Researcher: The target is NAD(P)H-dependent oxidoreductase subunit E from Gammaproteobacteria: MTRDEARNAEHEAAGVALARLRDGAGLRELTCAVQQALGYIPPHVVPLLAATAKVERPEVFELIATNPAFSFTPAGRHRIAICLGRNCTARGAGALAGAARRALSLDFFQTTPDRLMRLEPFYCFGKCAQGPNVRIDSSIHGSMTESRLLNLLDDLRKTA

The starting antibody Fv, numbered sequentially along each chain, is: VH: EVKLVESGGGLVQPGGSRKLSCAASGFTLEKNIMAWVRQAPGKGPEWVAFIIVKQNVKYYADTVTGRFTISRENAKNTLYLEMSSLRSEDTAMYYCARISFGKGSAFLFDYWGQGTSVTVSS VL: DVVMTQTPLSLPVSLGDQASISCRSSQSLLLIEGRSALHWYLQKPGQSPKLLIYKASNRLSGVPDRFSGSGSGTDFTLKISRVEAEDLGVYFCSQGLDVHLTFGGGTKLEIK

The predicted pose of the binder on its target:
Amino acid sequence: MTRDEARNAEHEAAGVALARLRDGAGLRELTCAVQQALGYIPPHVVPLLAATAKVERPEVFELIATNPAFSFTPAGRHRIAICLGRNCTARGAGALAGAARRALSLDFFQTTPDRLMRLEPFYCFGKCAQGPNVRIDSSIHGSMTESRLLNLLDDLRKTA
Amino acid sequence: EVKLVESGGGLVQPGGSRKLSCAASGFTLEKNIMAWVRQAPGKGPEWVAFIIVKQNVKYYADTVTGRFTISRENAKNTLYLEMSSLRSEDTAMYYCARISFGKGSAFLFDYWGQGTSVTVSS
Amino acid sequence: DVVMTQTPLSLPVSLGDQASISCRSSQSLLLIEGRSALHWYLQKPGQSPKLLIYKASNRLSGVPDRFSGSGSGTDFTLKISRVEAEDLGVYFCSQGLDVHLTFGGGTKLEIK
Repeated sequence: MTRDEARNAEHEAAGVALARLRDGAGLRELTCAVQQALGYIPPHVVPLLAATAKVERPEVFELIATNPAFSFTPAGRHRIAICLGRNCTARGAGALAGAARRALSLDFFQTTPDRLMRLEPFYCFGKCAQGPNVRIDSSIHGSMTESRLLNLLDDLRKTA
Repeated sequence: EVKLVESGGGLVQPGGSRKLSCAASGFTLEKNIMAWVRQAPGKGPEWVAFIIVKQNVKYYADTVTGRFTISRENAKNTLYLEMSSLRSEDTAMYYCARISFGKGSAFLFDYWGQGTSVTVSS
Repeated sequence: DVVMTQTPLSLPVSLGDQASISCRSSQSLLLIEGRSALHWYLQKPGQSPKLLIYKASNRLSGVPDRFSGSGSGTDFTLKISRVEAEDLGVYFCSQGLDVHLTFGGGTKLEIK
């Protein structure tokens, strides 16, 4: 599938999701429908949202950029969070984050193209003595090393 | 007072690399859409990259895709443009600019830095 | 992308003259609110561009009233009623309908 075909398919799917809502549905409700249908809000769908909600495009951008329910990027099946709290940073979390970025070819708040993994920061509050901490989905892994992190990421790839 | 100060330009051979910085003051990058805009001599401005900073969502002009990377460091309130595989047509003044999106009904560049010059010469 | 076309490329004037600069977009810039997402910038020599007029006709604070913008949809004009030396430089139109902001090629306002 070409980039243009994928973009057209997303635009059409957003249109279908919006058509299911009542006339006069507000911007937030319309945006929720697109988020549910696509798993994110592609920026190229913003004009459709703006036209449907009868608001200008900057208002749509502001809603999506500031509301945690919405994202311009797809969510990952697995969320990989590196603790960047002060104590974890002192214990080498910066190097750990660098290794994660290289291994996934991501920056923070990005998701792999196959939507398997999303990379994020977090702050572990009260668990710093076991740092550096990494959270994978709901599980926190203390005393993390670069090699152990890479092995965990490889395990996630194998079980996909 | 909003201020944007670019640095890191200079003379580069074709195929070379350069990293530009933009130090922001008077506002926080995190709540904004920030851009790198270039202007070749005698030409109009051309956006090359923008970033929706809070979500780290990045977009590139077709002319630079795969060669340029926009990024930011929120703790330093600093925007970056990493340029690789530079070509002579990348020669331009490079500006850091802020896109206004929360006031009014249209996008615009409300603040620009003074620019840093990049010359790609064989 | 929205293509912006400016004419003329160069506009020689004498001080005190009226100047008129045209801008055309490849797509309508009309906003739902009724104004158009067309902006004018001035770049003085050695400086970065600075916003003068937003949404076709709205002067930014501090811009003299000798500057006026008009037009809607796809065709726009910037007029300077009595050109002063501080008005010299390159004028750019820009569209703001889409976040992928695009500019015209510029019009250099210069002394004959």

Modeller: Every structure and binding outcome here is computed rather than measured.

Researcher: The first step is L:L97I, in CDR-L3. Is this variant expected to keep, gain or lose binding?

Modeller: The starting antibody has no reliable placement on the target, so its residues, including L:Leu97, have no assignable contacts. The variant is likely to keep about the same binding. Moving the side chain's branch point leaves the placement unresolved, and leucine stays.

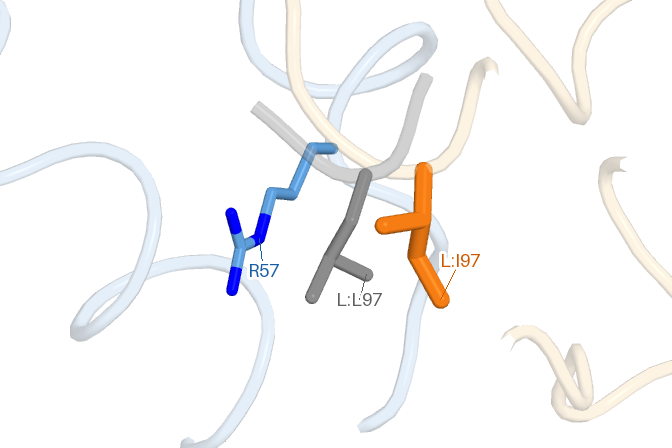
L:L97I near target Arg57, with the old side chain gray, the new one orange and the target blue. Dashes in these pictures mark polar contacts in a single prediction; only those that persist from model to model count as bonds in the text.

Researcher: If we introduce H:Y59H in CDR-H2, should we expect improvement?

Modeller: No, expect no meaningful change. Histidine offers a smaller, more polar ring, but like the tyrosine it has no clear partner. We retain tyrosine.

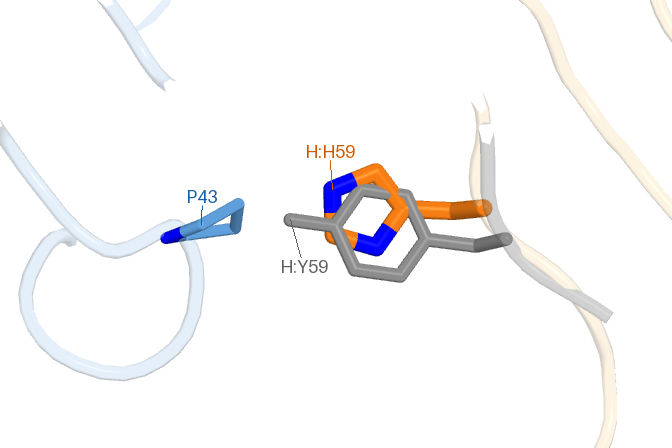
H:Y59H with target Pro43.

Researcher: What would L:L31N, in CDR-L1, do to binding strength?

Modeller: Probably nothing. Exchanging a hydrophobic side chain for a similarly sized amide leaves the docking uncertain, and the replacement is dropped.

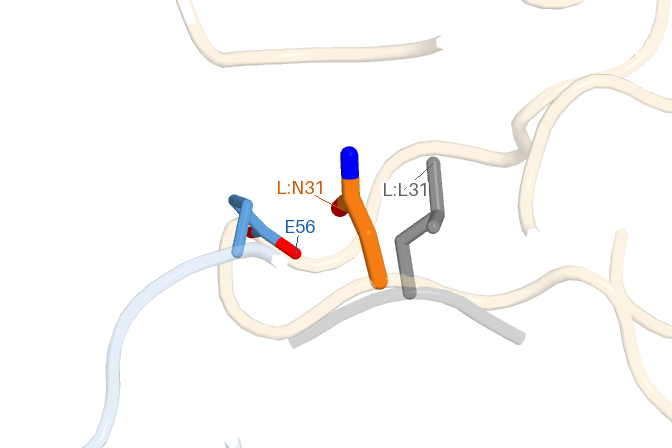
L:L31N with target Glu56.

Researcher: H:N56A removes an amide from CDR-H2. Is binding kept, gained or lost?

Modeller: It is predicted to stay about level. Neither version docks convincingly, so contacts cannot tell us what the amide does. Asparagine remains.

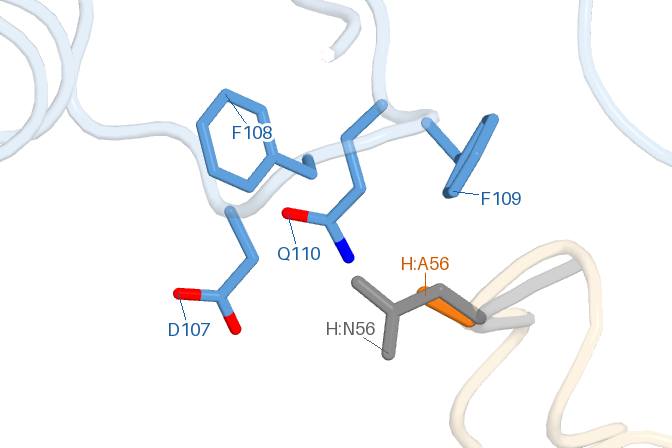
H:N56A with target Asp107, Phe108, Phe109 and Gln110.

Researcher: Should H:S105W + L:L31E + L:E33D + L:L97F improve the binder?

Modeller: No, expect a decline. This step adds aromatic bulk to CDR-H3 and CDR-L3, while CDR-L1 gains one acidic side chain and has another shortened. With no trustworthy pose before or after, I cannot explain the loss or blame one replacement. All four are discarded.

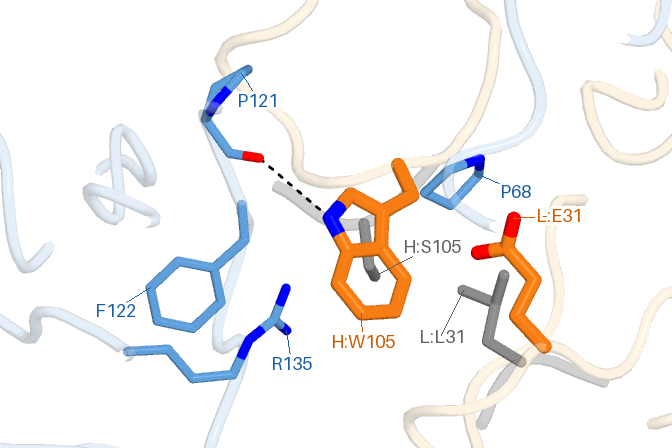
H:S105W and L:L31E, with the old binder laid onto the new pose, beside target Pro68, Pro121, Phe122 and Arg135.

Researcher: What do you expect from H:G102Y, in CDR-H3?

Modeller: Probably no real effect on binding. Replacing flexible glycine with a large aromatic residue does not settle the antibody onto a site, so glycine stays.

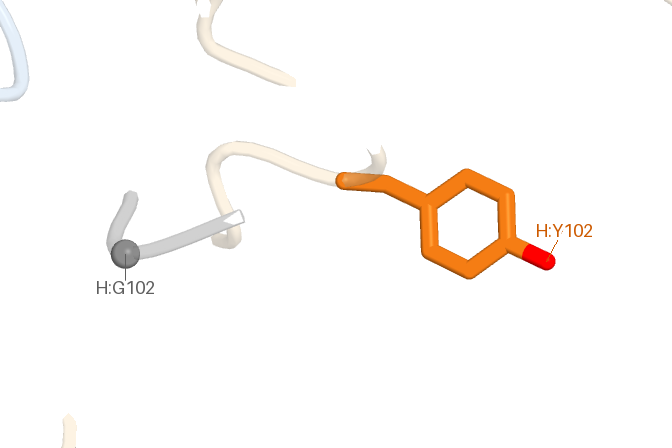
H:G102Y, with the old binder laid onto the new pose and no target residue close enough to draw.

Researcher: Back in CDR-L1, would L:L31V keep, gain or lose binding?

Modeller: It is likely to keep it. The shorter valine rests against target Glu56, in a loop. An identifiable contact need not mean a better design, however, and valine is not adopted.

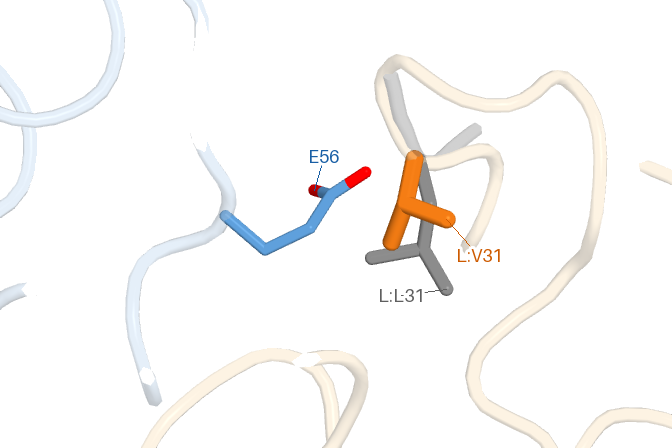
L:L31V with target Glu56.

Researcher: Would L:L97M, an unbranched side chain in CDR-L3, be an improvement?

Modeller: No, expect much the same binding. Methionine only grazes target Arg57, perhaps too lightly to matter. We keep leucine.

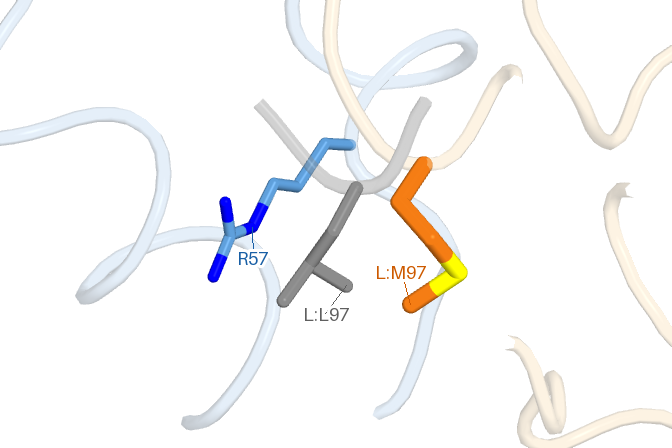
L:L97M with target Arg57.

Researcher: How would H:G102I affect binding, if at all?

Modeller: Probably very little. Isoleucine finds no consistent partner on the target. Together with the tyrosine result, this suggests that bulk at this CDR-H3 position has little to grip. Glycine remains.

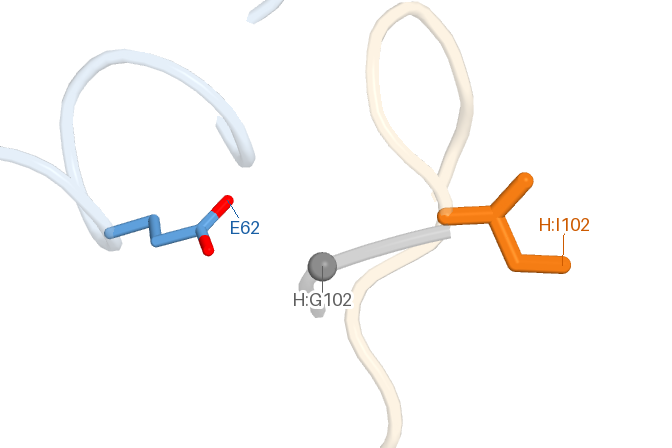
H:G102I with target Glu62.

Researcher: Is H:I33Y + H:A106F + L:L31W + L:I32P expected to keep, gain or lose binding?

Modeller: It is likely to lose binding. Rings enter CDR-H1, CDR-H3 and CDR-L1, while proline restricts the CDR-L1 backbone and removes a hydrogen-bond donor. Crowding or an altered loop could be responsible, but there are no dependable contacts to decide. The set is dropped.

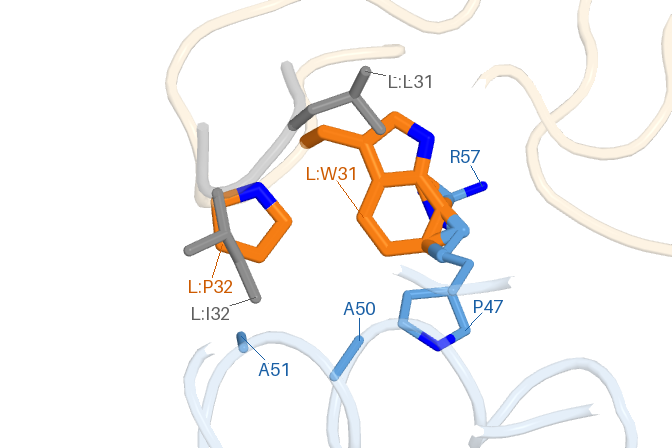
L:I32P and L:L31W, with the old binder laid onto the new pose, beside target Pro47, Ala50, Ala51 and Arg57.

Researcher: Should we expect H:I52L, in CDR-H2, to help?

Modeller: No, expect no meaningful change. The isomers differ mainly in shape, and the placement remains uncertain. The starting antibody is still the best design so far.

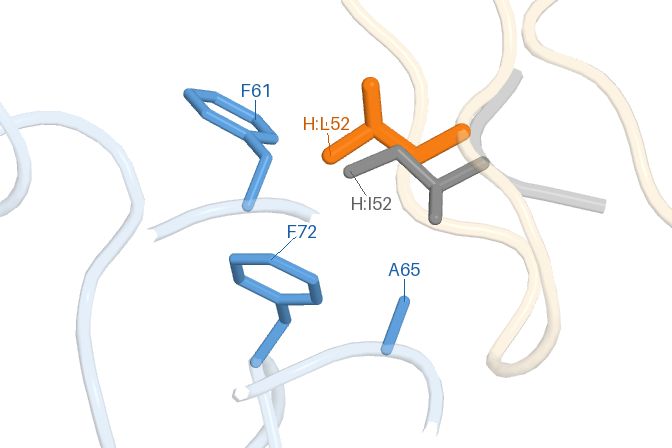
H:I52L with target Phe61, Ala65 and Phe72.

Researcher: What would H:I33F alone do to binding?

Modeller: H:Ile33, in CDR-H1, has no established partner. The replacement is predicted to strengthen binding and gives the best design so far. H:Phe33 lies against target Phe61 and Ala65, one helical turn apart, and its ring plausibly covers that hydrophobic patch better. The earlier tyrosine came with three other replacements, so that decline does not show that this position rejects rings.

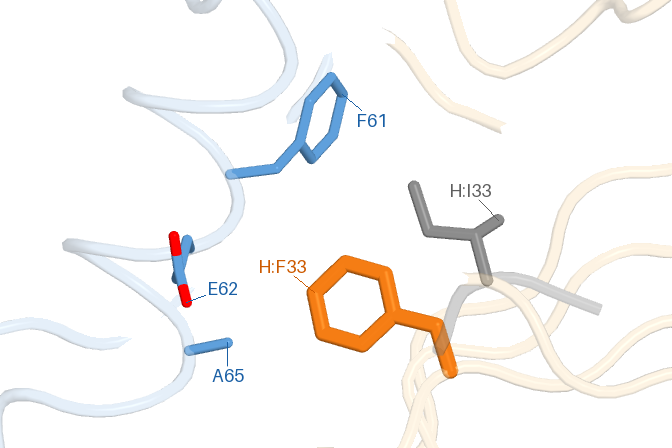
H:I33F with target Phe61, Glu62 and Ala65.

Researcher: With H:Phe33 in place, does H:F101L keep, gain or lose binding?

Modeller: H:Phe101, in CDR-H3, sits against target Pro58 and Glu62. The variant is likely to gain binding, and it is carried forward. Leucine touches the same two residues, so the contacts do not explain the gain. A smaller side chain may simply fit the helix more comfortably.

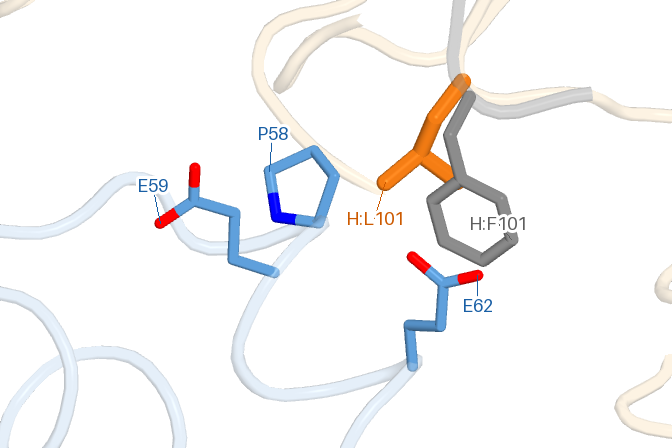
H:F101L with target Pro58, Glu59 and Glu62.

Researcher: If we add H:Q55Y + H:Y59M + H:F107T + L:L97Y, should the binder improve?

Modeller: In CDR-H2, H:Gln55 hydrogen-bonds to the backbone of target Ile64 and Phe72 and leans on the latter, while H:Tyr59 meets target Phe61. H:Phe107, in CDR-H3, covers target Pro58 and Phe61, and L:Leu97 brushes target Arg57 and Pro58.

Yes, improvement is expected, and all four are kept. H:Tyr55 now lies along target Ser71, Phe72, Thr73 and Phe109, and its backbone hydrogen-bonds to target Gln110. H:Met59 meets target Pro43. H:Thr107 only skims target Pro58, as L:Tyr97 does target Glu56, Arg57 and Pro58.

Elsewhere, H:Phe33 gains target Phe72, H:Leu101 gains target Phe61 while H:Ile52 loses it, and H:Gly104 forms a backbone-to-backbone hydrogen bond with target Glu59. Broader loop coverage and a resettled CDR-H3 may outweigh the lost contacts, but no single replacement can take the credit.

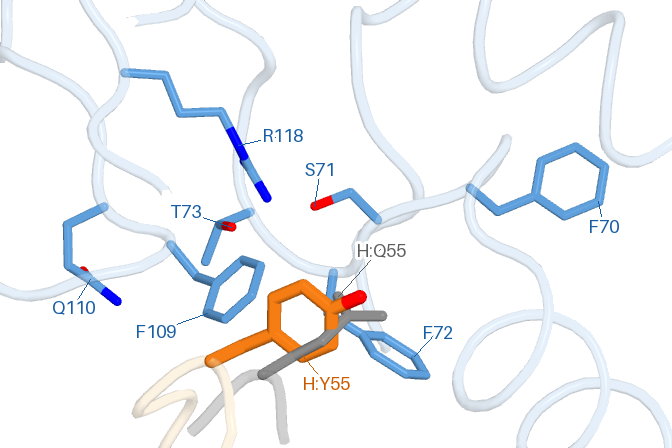
H:Q55Y with target Phe70, Ser71, Phe72, Thr73, Phe109, Gln110 and Arg118.

Researcher: Which design is best overall?

Modeller: The one carrying H:I33F + H:Q55Y + H:Y59M + H:F101L + H:F107T + L:L97Y. It is predicted to bind far better than the start, with moderate confidence in its interface: VH: EVKLVESGGGLVQPGGSRKLSCAASGFTLEKNFMAWVRQAPGKGPEWVAFIIVKYNVKMYADTVTGRFTISRENAKNTLYLEMSSLRSEDTAMYYCARISLGKGSATLFDYWGQGTSVTVSS VL: DVVMTQTPLSLPVSLGDQASISCRSSQSLLLIEGRSALHWYLQKPGQSPKLLIYKASNRLSGVPDRFSGSGSGTDFTLKISRVEAEDLGVYFCSQGYDVHLTFGGGTKLEIK

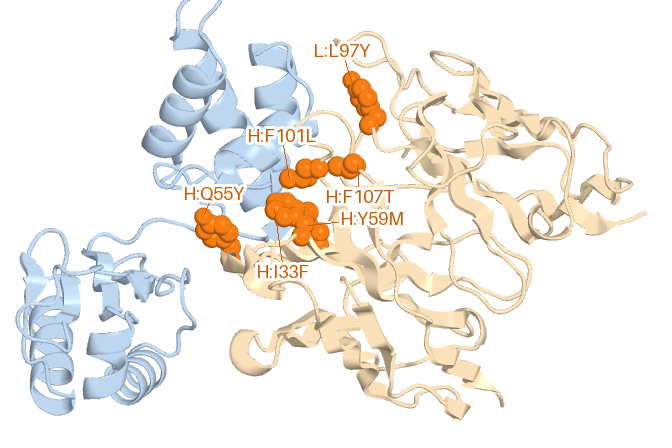
The final complex, with the target pale blue, the binder pale orange and side chains that differ from the start as orange spheres.

Researcher: What does this target want from a binder?

Modeller: The predictions favor hydrophobic cover for the target helix around Phe61, with phenylalanine at H:33 and leucine rather than phenylalanine at H:101. Each is supported by a single replacement.

The rest is inferred from modelled contacts. The target surface formed by Pro43, Phe72 and Phe109 takes an aromatic H:Tyr55, nonpolar H:Ile52, H:Val57 and H:Met59, and the long chain of H:Lys54. L:Val99 adds cover on target Phe61, while aliphatic L:Leu31 and L:Ile32 meet the target loop at Glu56. The backbones of L:Ile32 and H:Gly104 supply hydrogen bonds. Salt bridges pair framework H:Arg72 with target Asp107, and L:Asp98 with target Arg57.

The predictions give no reason to enlarge H:Gly102 or make conservative swaps at L:31 and L:97, at least in the starting antibody. They favor avoiding the two combinations that add aromatic bulk at H:105 or H:106 while altering CDR-L1, though the individual causes remain unknown.